# Antibody Fv variants against a HypC-family chaperone

The target is a HypC/HybG/HupF family hydrogenase formation chaperone from the Terrabacteria group.

Target sequence: MCLGLPGRVVDVTPGTDLARVDVAGIVRDIDLGLLDGPFVPGDYVLIHSGFALERMTTEEARDALDVFAGGSVVGRDETSEGTTP

Starting Fv, numbered sequentially along its heavy (HC) and light (LC) chains: VH: QVQLVQSGAEVKKPGASVKVSCKASGYTSTDYSIHWVRQAPGQGLEWMGYIHFAVGATKYHQNFKDRVTMTRDTSISTAYMELSRLRSDDTAVYYCARLKDESSRTRVFAYWGQGTTVTVSS VL: DIVMSQSPSSLSASVGDRVTITCKSSQSIYISYQGKNYLAWYQQKPGKSPKLLIYWASTLESGVPDRFSGSGSGTDFTLTISSLQPEDFATYYCQQGFSGWTFGQGTKLEIK

Here is the predicted structure of the unmutated complex.
């Protein structure tokens, strides 16, 4: 699996490769040109070096975000309590 | 400081293929894209596509999609562009280039190889 | 593809002249939430690779003399050289980065 961060599409501009994507609470400009569109706000993507590499399901993105947040908070990856994000 | 050094000039016959290399140095990460841009004699610049160096994902311009293959070897920091079924109008200088900013915020080419002349003649 | 049309194709000028080169895109290359036009200018001398001069239509690349300036928005853009120097005789290209990457056909600036 390629190392990357999940991001949620916030806004798309018609006709450009770029989209605004929320990556761990920070909105960034991400190139979606490697993936087949269309994209809409709420879609999840896996991001590496400013490029979206894969589409993610909401469930996949939620699970990945829980790993990055880390910790022992109830309702997260209970089998990996105290592991790295 | 980023440097891109390309392979030497090539002379090819129509119908052949050419593979141009671009060795990147001056940085420690593979998190970048290598773009290819060509320039026919006396003509302008034509963007061909790119390869994301760490992942190997590619994007090709429609004009080249069925004749171009971009690859890379991360162990030697080298990208390759191969163009098949060459025609005389493929005679050009082929450049590799990198974006100014790897997050694609500017989407401009700040780093260029020296160019590789490919001559296709019958 | 977004087509980039430059004008003129070539021009002759003398050292010290003010020169203006235009570039027109076939559609807007402005992204409003950023307030940026994805337009760049490059200089290329014979036998050399292109050199970035300006990005985002008007932002000067580090190390580029301030006699170079860019202006315009949307579809119409201008590169201005306020007082030509001997080293400025070259071919100039505009480039859009809004959707893919495309270049204008170039403007050759020659010494008069």

All structures and binding effects here are computed predictions, not experimental measurements.

## Step 1

HC p.Glu102Lys / LC p.Gln34Ser / LC p.Phe98Tyr changes residues that respectively graze target Ser49–Phe51, hydrogen-bond to target Asp29 and lie against target Gly15–Thr16. Predicted binding is about the same, so the starting design remains the current lead. LC Tyr98 bonds to the target's Pro14 backbone while LC Ser34 loses contact, possibly an even trade.

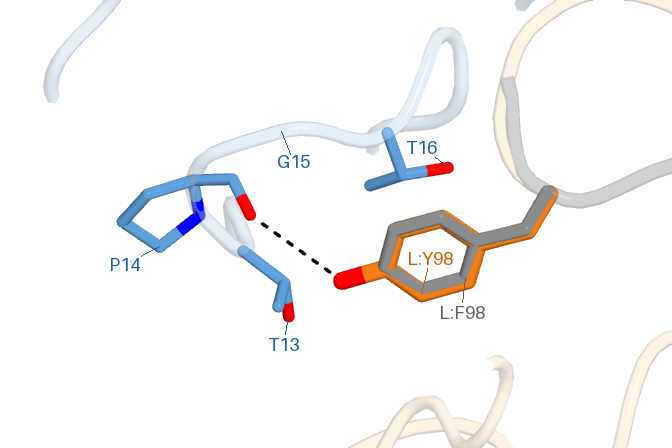
LC p.Phe98Tyr near target Thr13–Thr16, old binder overlaid on the new pose, with the old side chain gray, the new orange and the target blue. These views use one predicted model apiece and draw its polar contacts as dashes; the text counts only contacts that most of the models share.

## Step 2

HC p.Ser33Lys / HC p.Glu102Ala replaces two residues that skim target Phe51. The variant is far less likely to bind, by the model, and is dropped. It cannot be placed reliably; a long, charged lysine may fit poorly beside that ring.

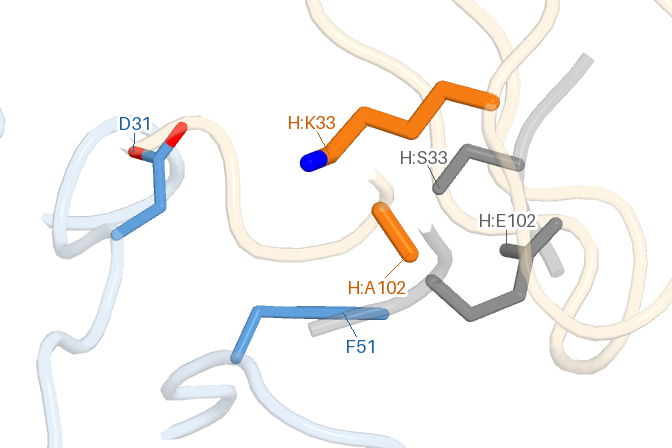
HC p.Ser33Lys / HC p.Glu102Ala with target Asp31 and Phe51.

## Step 3

HC p.Lys59Asp replaces a hydrogen-bond donor to the target's Gly33 backbone. The mutation is predicted to diminish binding greatly and is discarded. No dependable pose emerges, but aspartate is shorter and cannot donate that bond, a plausible cause.

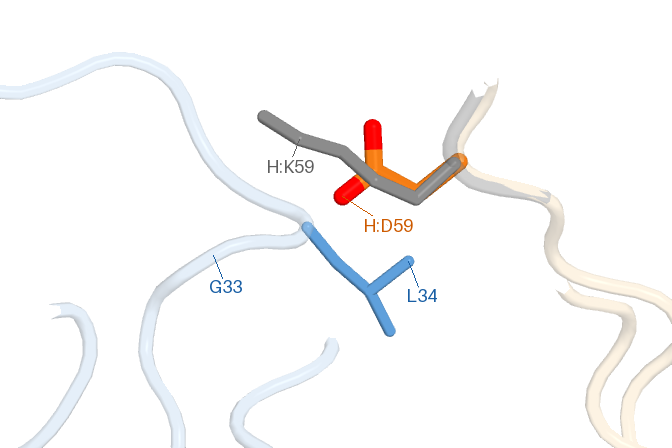
HC p.Lys59Asp overlaid on the earlier pose, near target Gly33 and Leu34.

## Step 4

HC p.Asp31Arg / LC p.Phe98Glu alters a hydrogen-bond partner of target His48 and Ser49, and the ring against target Gly15–Thr16. Expected binding hardly moves, and the current lead stays. HC Arg31 still touches target Ser49, and LC Glu98 keeps a backbone bond to target Asp17, which may explain the tolerance.

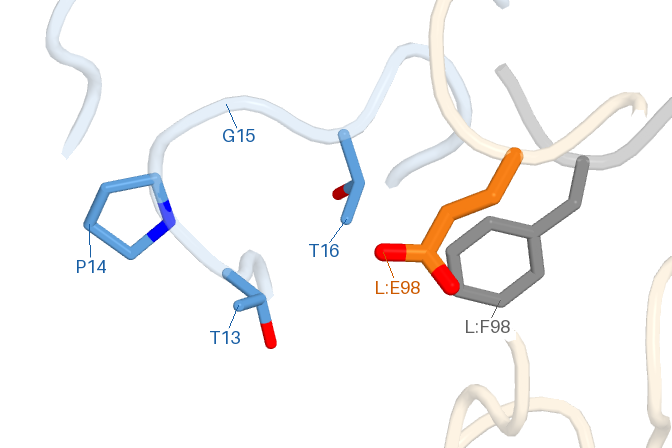
LC p.Phe98Glu beside target Thr13–Thr16.

## Step 5

LC p.Ser99Asp replaces a serine bonded to the target's Gly15 backbone. This is expected to be a weaker binder and is set aside. LC Asp99 rests against target Thr16, while target Asp17 trades its salt bridge with HC Arg107 for one with HC Lys59. The added negative charge probably disturbs this pairing.

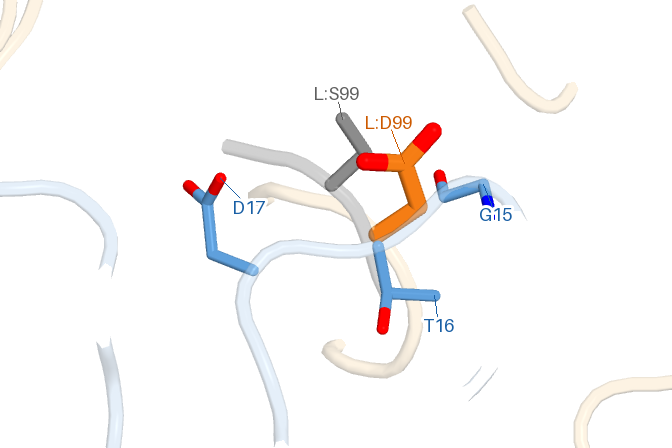
LC p.Ser99Asp beside target Gly15–Asp17.

## Step 6

HC p.Glu102Lys / HC p.Ser103Asp / LC p.Phe98Tyr changes two residues at the fringe of target Ser49–Gly50 and the ring against target Gly15–Thr16. The combination is predicted to boost binding and becomes the current lead. HC Asp103 forms a salt bridge and backbone hydrogen bond with target Arg28. The other two mutations appeared in step 1 without net gain, which suggests the aspartate helps but does not isolate it.

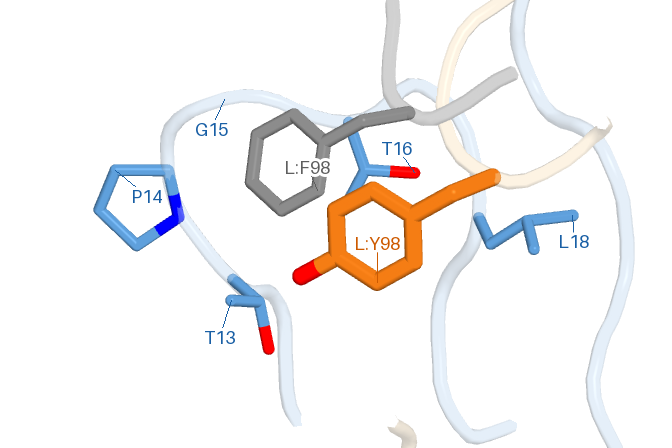
LC p.Phe98Tyr with target Thr13–Thr16 and Leu18.

## Step 7

HC p.Tyr32Ser / HC p.Lys102Thr shortens two residues that brush target Ser49. By the model, binding is less likely, so neither is kept. HC Ser32 loses contact and HC Thr102 stays peripheral; these small changes do not explain the result.

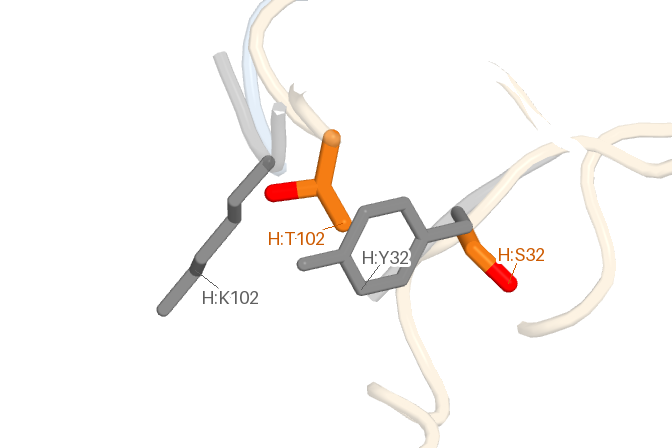
HC p.Tyr32Ser / HC p.Lys102Thr, old binder overlaid on the new pose.

## Step 8

LC p.Tyr33Phe / LC p.Trp101Tyr changes a hydrogen-bond partner of target Arg20 and Asp29, and a ring touching target Phe51. A much weaker binder is expected, and the current lead stands. LC Phe33 lies across target Asp11, Val12 and Leu18–Arg20 without those bonds, and LC Tyr101 loses contact. Either the missing hydroxyl or the smaller ring could be responsible.

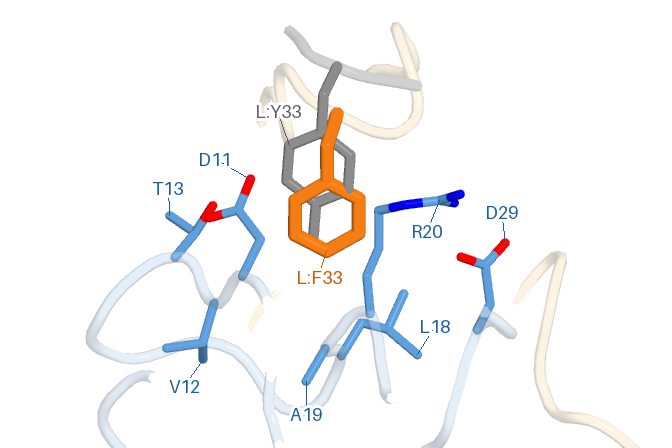
LC p.Tyr33Phe near target Asp11–Thr13, Leu18–Arg20 and Asp29, old binder overlaid on the new pose.

## Step 9

HC p.His52Trp / HC p.Lys59Leu replaces the hydrogen-bond partners of target His48 and Gly33, respectively. The pair is predicted to diminish binding sharply and is dropped. Both new side chains touch those residues without bonding. Losing the lysine's bond would fit step 3, though tryptophan's bulk may also matter.

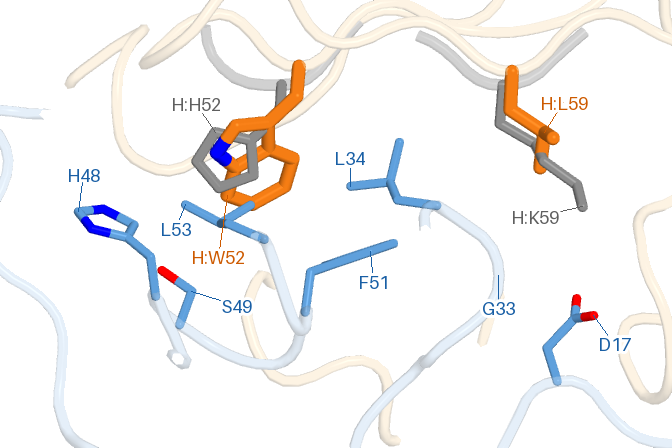
HC p.His52Trp / HC p.Lys59Leu with target Gly33, Leu34, His48 and Phe51.

## Step 10

HC p.Thr58Leu / LC p.Tyr38Arg / LC p.Tyr98Leu alters a marginal contact with target Leu34, a ring meeting target Leu18 and Asp29, and another against target Gly15–Thr16. The model makes binding far less likely, leaving the current lead in place. The pose is too uncertain to read, though losing both rings may remove useful surface.

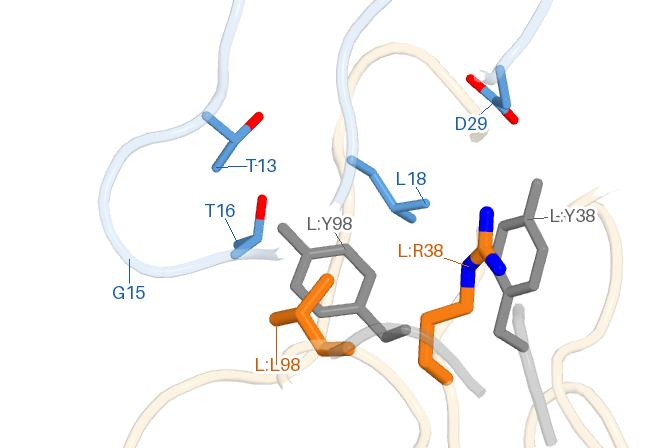
LC p.Tyr38Arg / LC p.Tyr98Leu with target Gly15, Thr16, Leu18 and Asp29.

## Step 11

LC p.Gln34Ser / LC p.Ser99Lys changes a glutamine against target Asp29 and a serine now only skimming target Gly15–Asp17. The variant is expected to be a stronger binder and becomes the current lead. Both new residues make only glancing contact, but HC Ser104 gains a backbone-to-backbone bond with target Asp29. Positive charge may suit the surroundings of target Asp17, mirroring step 5, although neither mutation is tested alone.

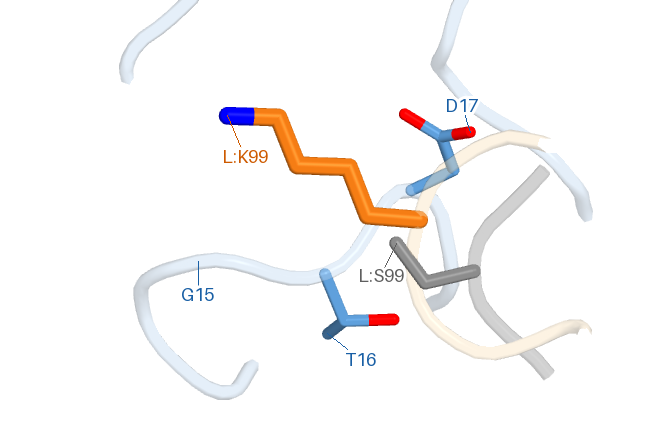
LC p.Ser99Lys beside target Gly15–Asp17.

## Step 12

HC p.Tyr50Thr / HC p.Ser104Gly replaces a ring against target Leu34 and Phe51, and a serine engaging target Asp29, Ile30 and Gly50. Predicted binding diminishes greatly, and both mutations are discarded. Neither new residue holds a contact. Threonine probably leaves the hydrophobic patch uncovered, and glycine may loosen its loop.

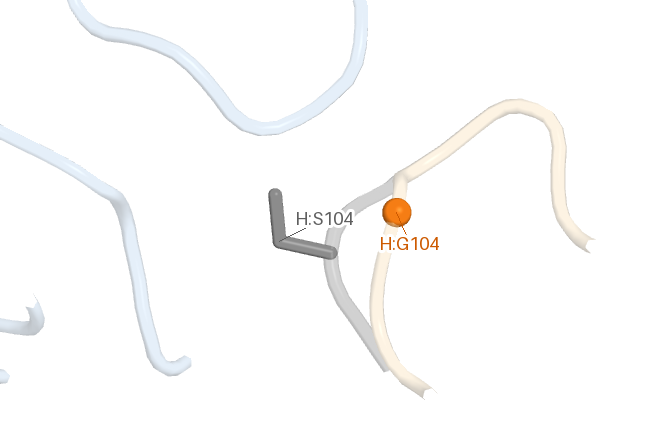
HC p.Ser104Gly, old binder overlaid on the new pose.

## Step 13

HC p.His52Ile replaces a histidine that touches target His48 and Phe51 and bonds to the former's backbone. This single mutation is predicted to boost binding and joins the current lead. HC Ile52 keeps the contact with target Phe51, while HC Ala54 now meets target His48. A compact hydrophobic side chain apparently serves better here than the hydrogen bond.

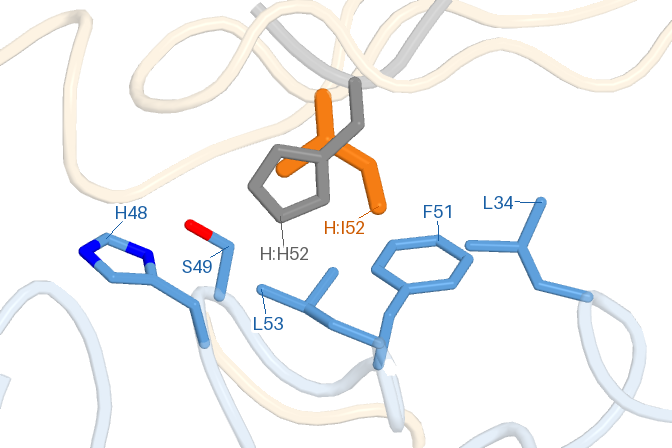
HC p.His52Ile among target Leu34, His48, Phe51 and Leu53.

## Step 14

LC p.Tyr98Lys replaces the tyrosine lying along target Pro14–Asp17. The model finds binding about equally likely, so tyrosine stays. LC Lys98 retains contact with target Thr16 and the backbone bond to target Asp17, again suggesting that side-chain identity matters little here.

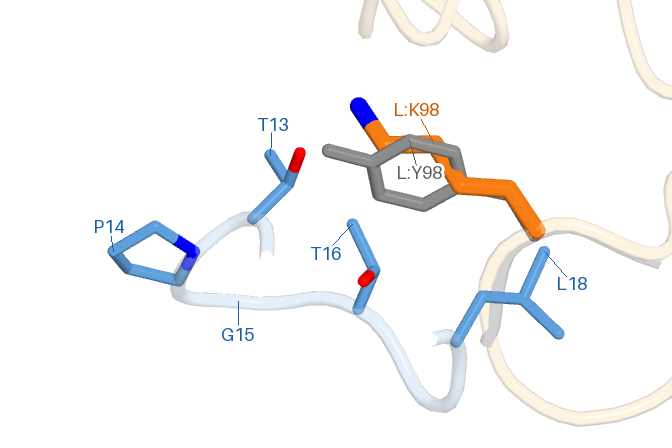
LC p.Tyr98Lys with target Thr13–Thr16 and Leu18.

## Step 15

HC p.Tyr50Trp / LC p.Tyr38Val / LC p.Tyr98His changes tyrosines contacting, in turn, the target's Leu34–Phe51 pair, Leu18 and Pro14–Asp17. The result is expected to be a far weaker binder and is dropped. HC Trp50 and LC His98 stay engaged, but LC Val38 loses contact, and HC Ser104 releases target Asp29 and Ile30. Valine may be too short, or tryptophan may shift the pose.

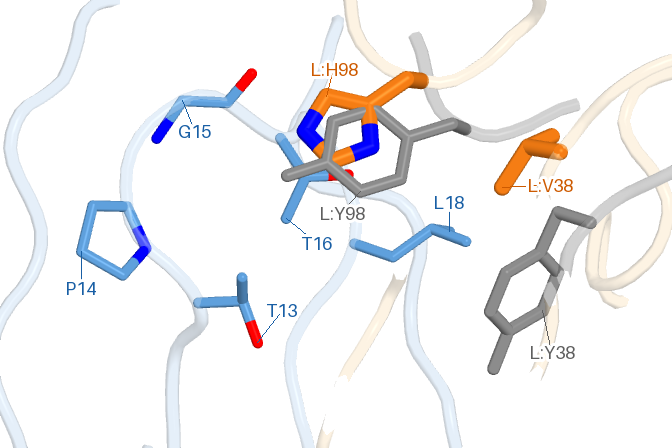
LC p.Tyr38Val / LC p.Tyr98His with target Thr13–Thr16 and Leu18.

## Step 16

HC p.Ser29Ile / HC p.Ser104Ala / HC p.Arg105Ser changes one residue without lasting contact and two that meet target Asp29. Predicted binding is essentially unchanged, as is the current lead. HC Ile29 remains unengaged, and HC Ser105 still touches target Asp29. HC Ala104 keeps its backbone bond and lies along target Asp29–Asp31, so the serine hydroxyl seems dispensable.

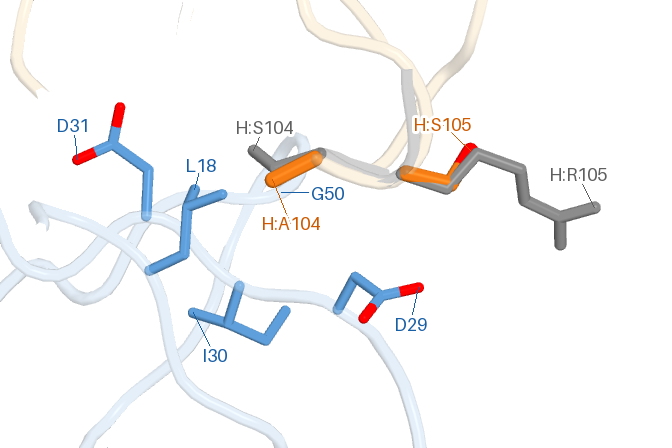
HC p.Ser104Ala / HC p.Arg105Ser with target Asp29–Asp31 and Gly50.

## Step 17

HC p.Tyr32Gln / HC p.Ser104Asn replaces a ring grazing target Ser49 and the serine paired with the target's Asp29 backbone. The mutations are predicted to diminish binding and are not kept. HC Gln32 loses contact, while HC Asn104 meets target Gly50 and Phe51 without the backbone pairing. Asparagine may be too large, although HC Tyr32 was also removed in step 7.

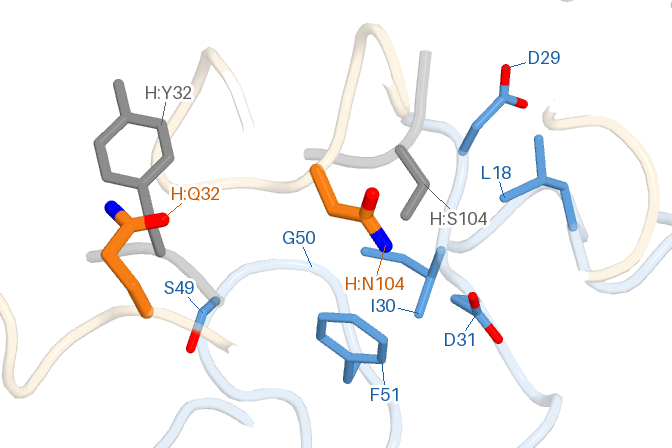
HC p.Tyr32Gln / HC p.Ser104Asn with target Asp29–Asp31 and Ser49–Phe51.

## Step 18

HC p.Ala57Ser / LC p.Ser34Arg / LC p.Tyr38Ala alters faint contacts with target Leu34 and Arg20, and the ring against target Leu18. By the model, this variant is less likely to bind, and it is set aside. LC Arg34 and LC Lys99 form salt bridges with target Asp29 and Asp17, respectively, but LC Ala38 loses contact. The lost packing may outweigh those charge pairs.

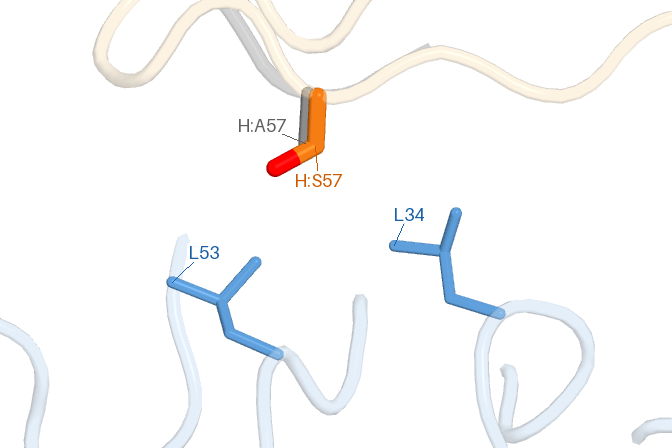
HC p.Ala57Ser near target Leu34 and Leu53.

## Final design and target preferences

The best design comes from step 13 and is expected to be a far stronger binder than the start. It carries HC p.His52Ile / HC p.Glu102Lys / HC p.Ser103Asp / LC p.Gln34Ser / LC p.Phe98Tyr / LC p.Ser99Lys.

Final sequence: VH: QVQLVQSGAEVKKPGASVKVSCKASGYTSTDYSIHWVRQAPGQGLEWMGYIIFAVGATKYHQNFKDRVTMTRDTSISTAYMELSRLRSDDTAVYYCARLKDKDSRTRVFAYWGQGTTVTVSS VL: DIVMSQSPSSLSASVGDRVTITCKSSQSIYISYSGKNYLAWYQQKPGKSPKLLIYWASTLESGVPDRFSGSGSGTDFTLTISSLQPEDFATYYCQQGYKGWTFGQGTKLEIK

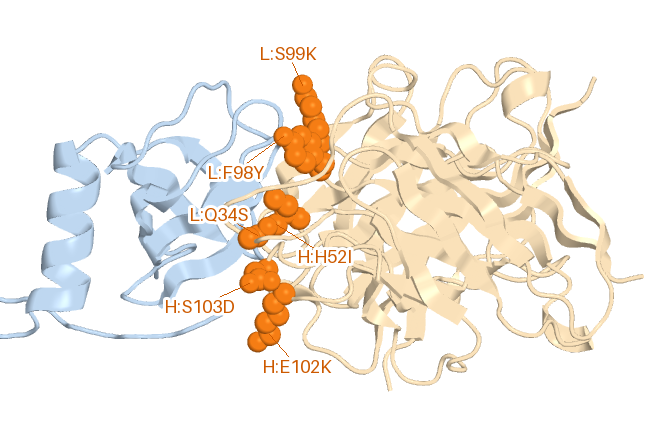
The final complex, target pale blue and binder pale orange, with side chains that differ from the start as orange spheres.

The predictions favor covering target Leu34 and Phe51 with HC Tyr50, joined at Phe51 by the compact, hydrophobic HC Ile52. They also favor HC Lys59 as a donor to the target's Gly33 backbone. LC Tyr33 and LC Tyr38 cover the target strand around Leu18–Arg20, though their importance is inferred from combined mutations.

Near the target's acidic residues, the favored arrangement has HC Arg107 bridging target Asp17 and Asp31, lysine at LC 99, and a small serine or alanine at HC 104 pairing with the target's Asp29 backbone. LC 98 tolerates aromatic or charged side chains. The role of HC Asp103 is uncertain, since it ends up beside like-charged target Asp29, without its earlier salt bridge.

The predictions argue against aspartate at HC 59 or LC 99 and, less directly, against glycine or asparagine at HC 104 or replacing the tyrosines at HC 32, HC 50, LC 33 and LC 38.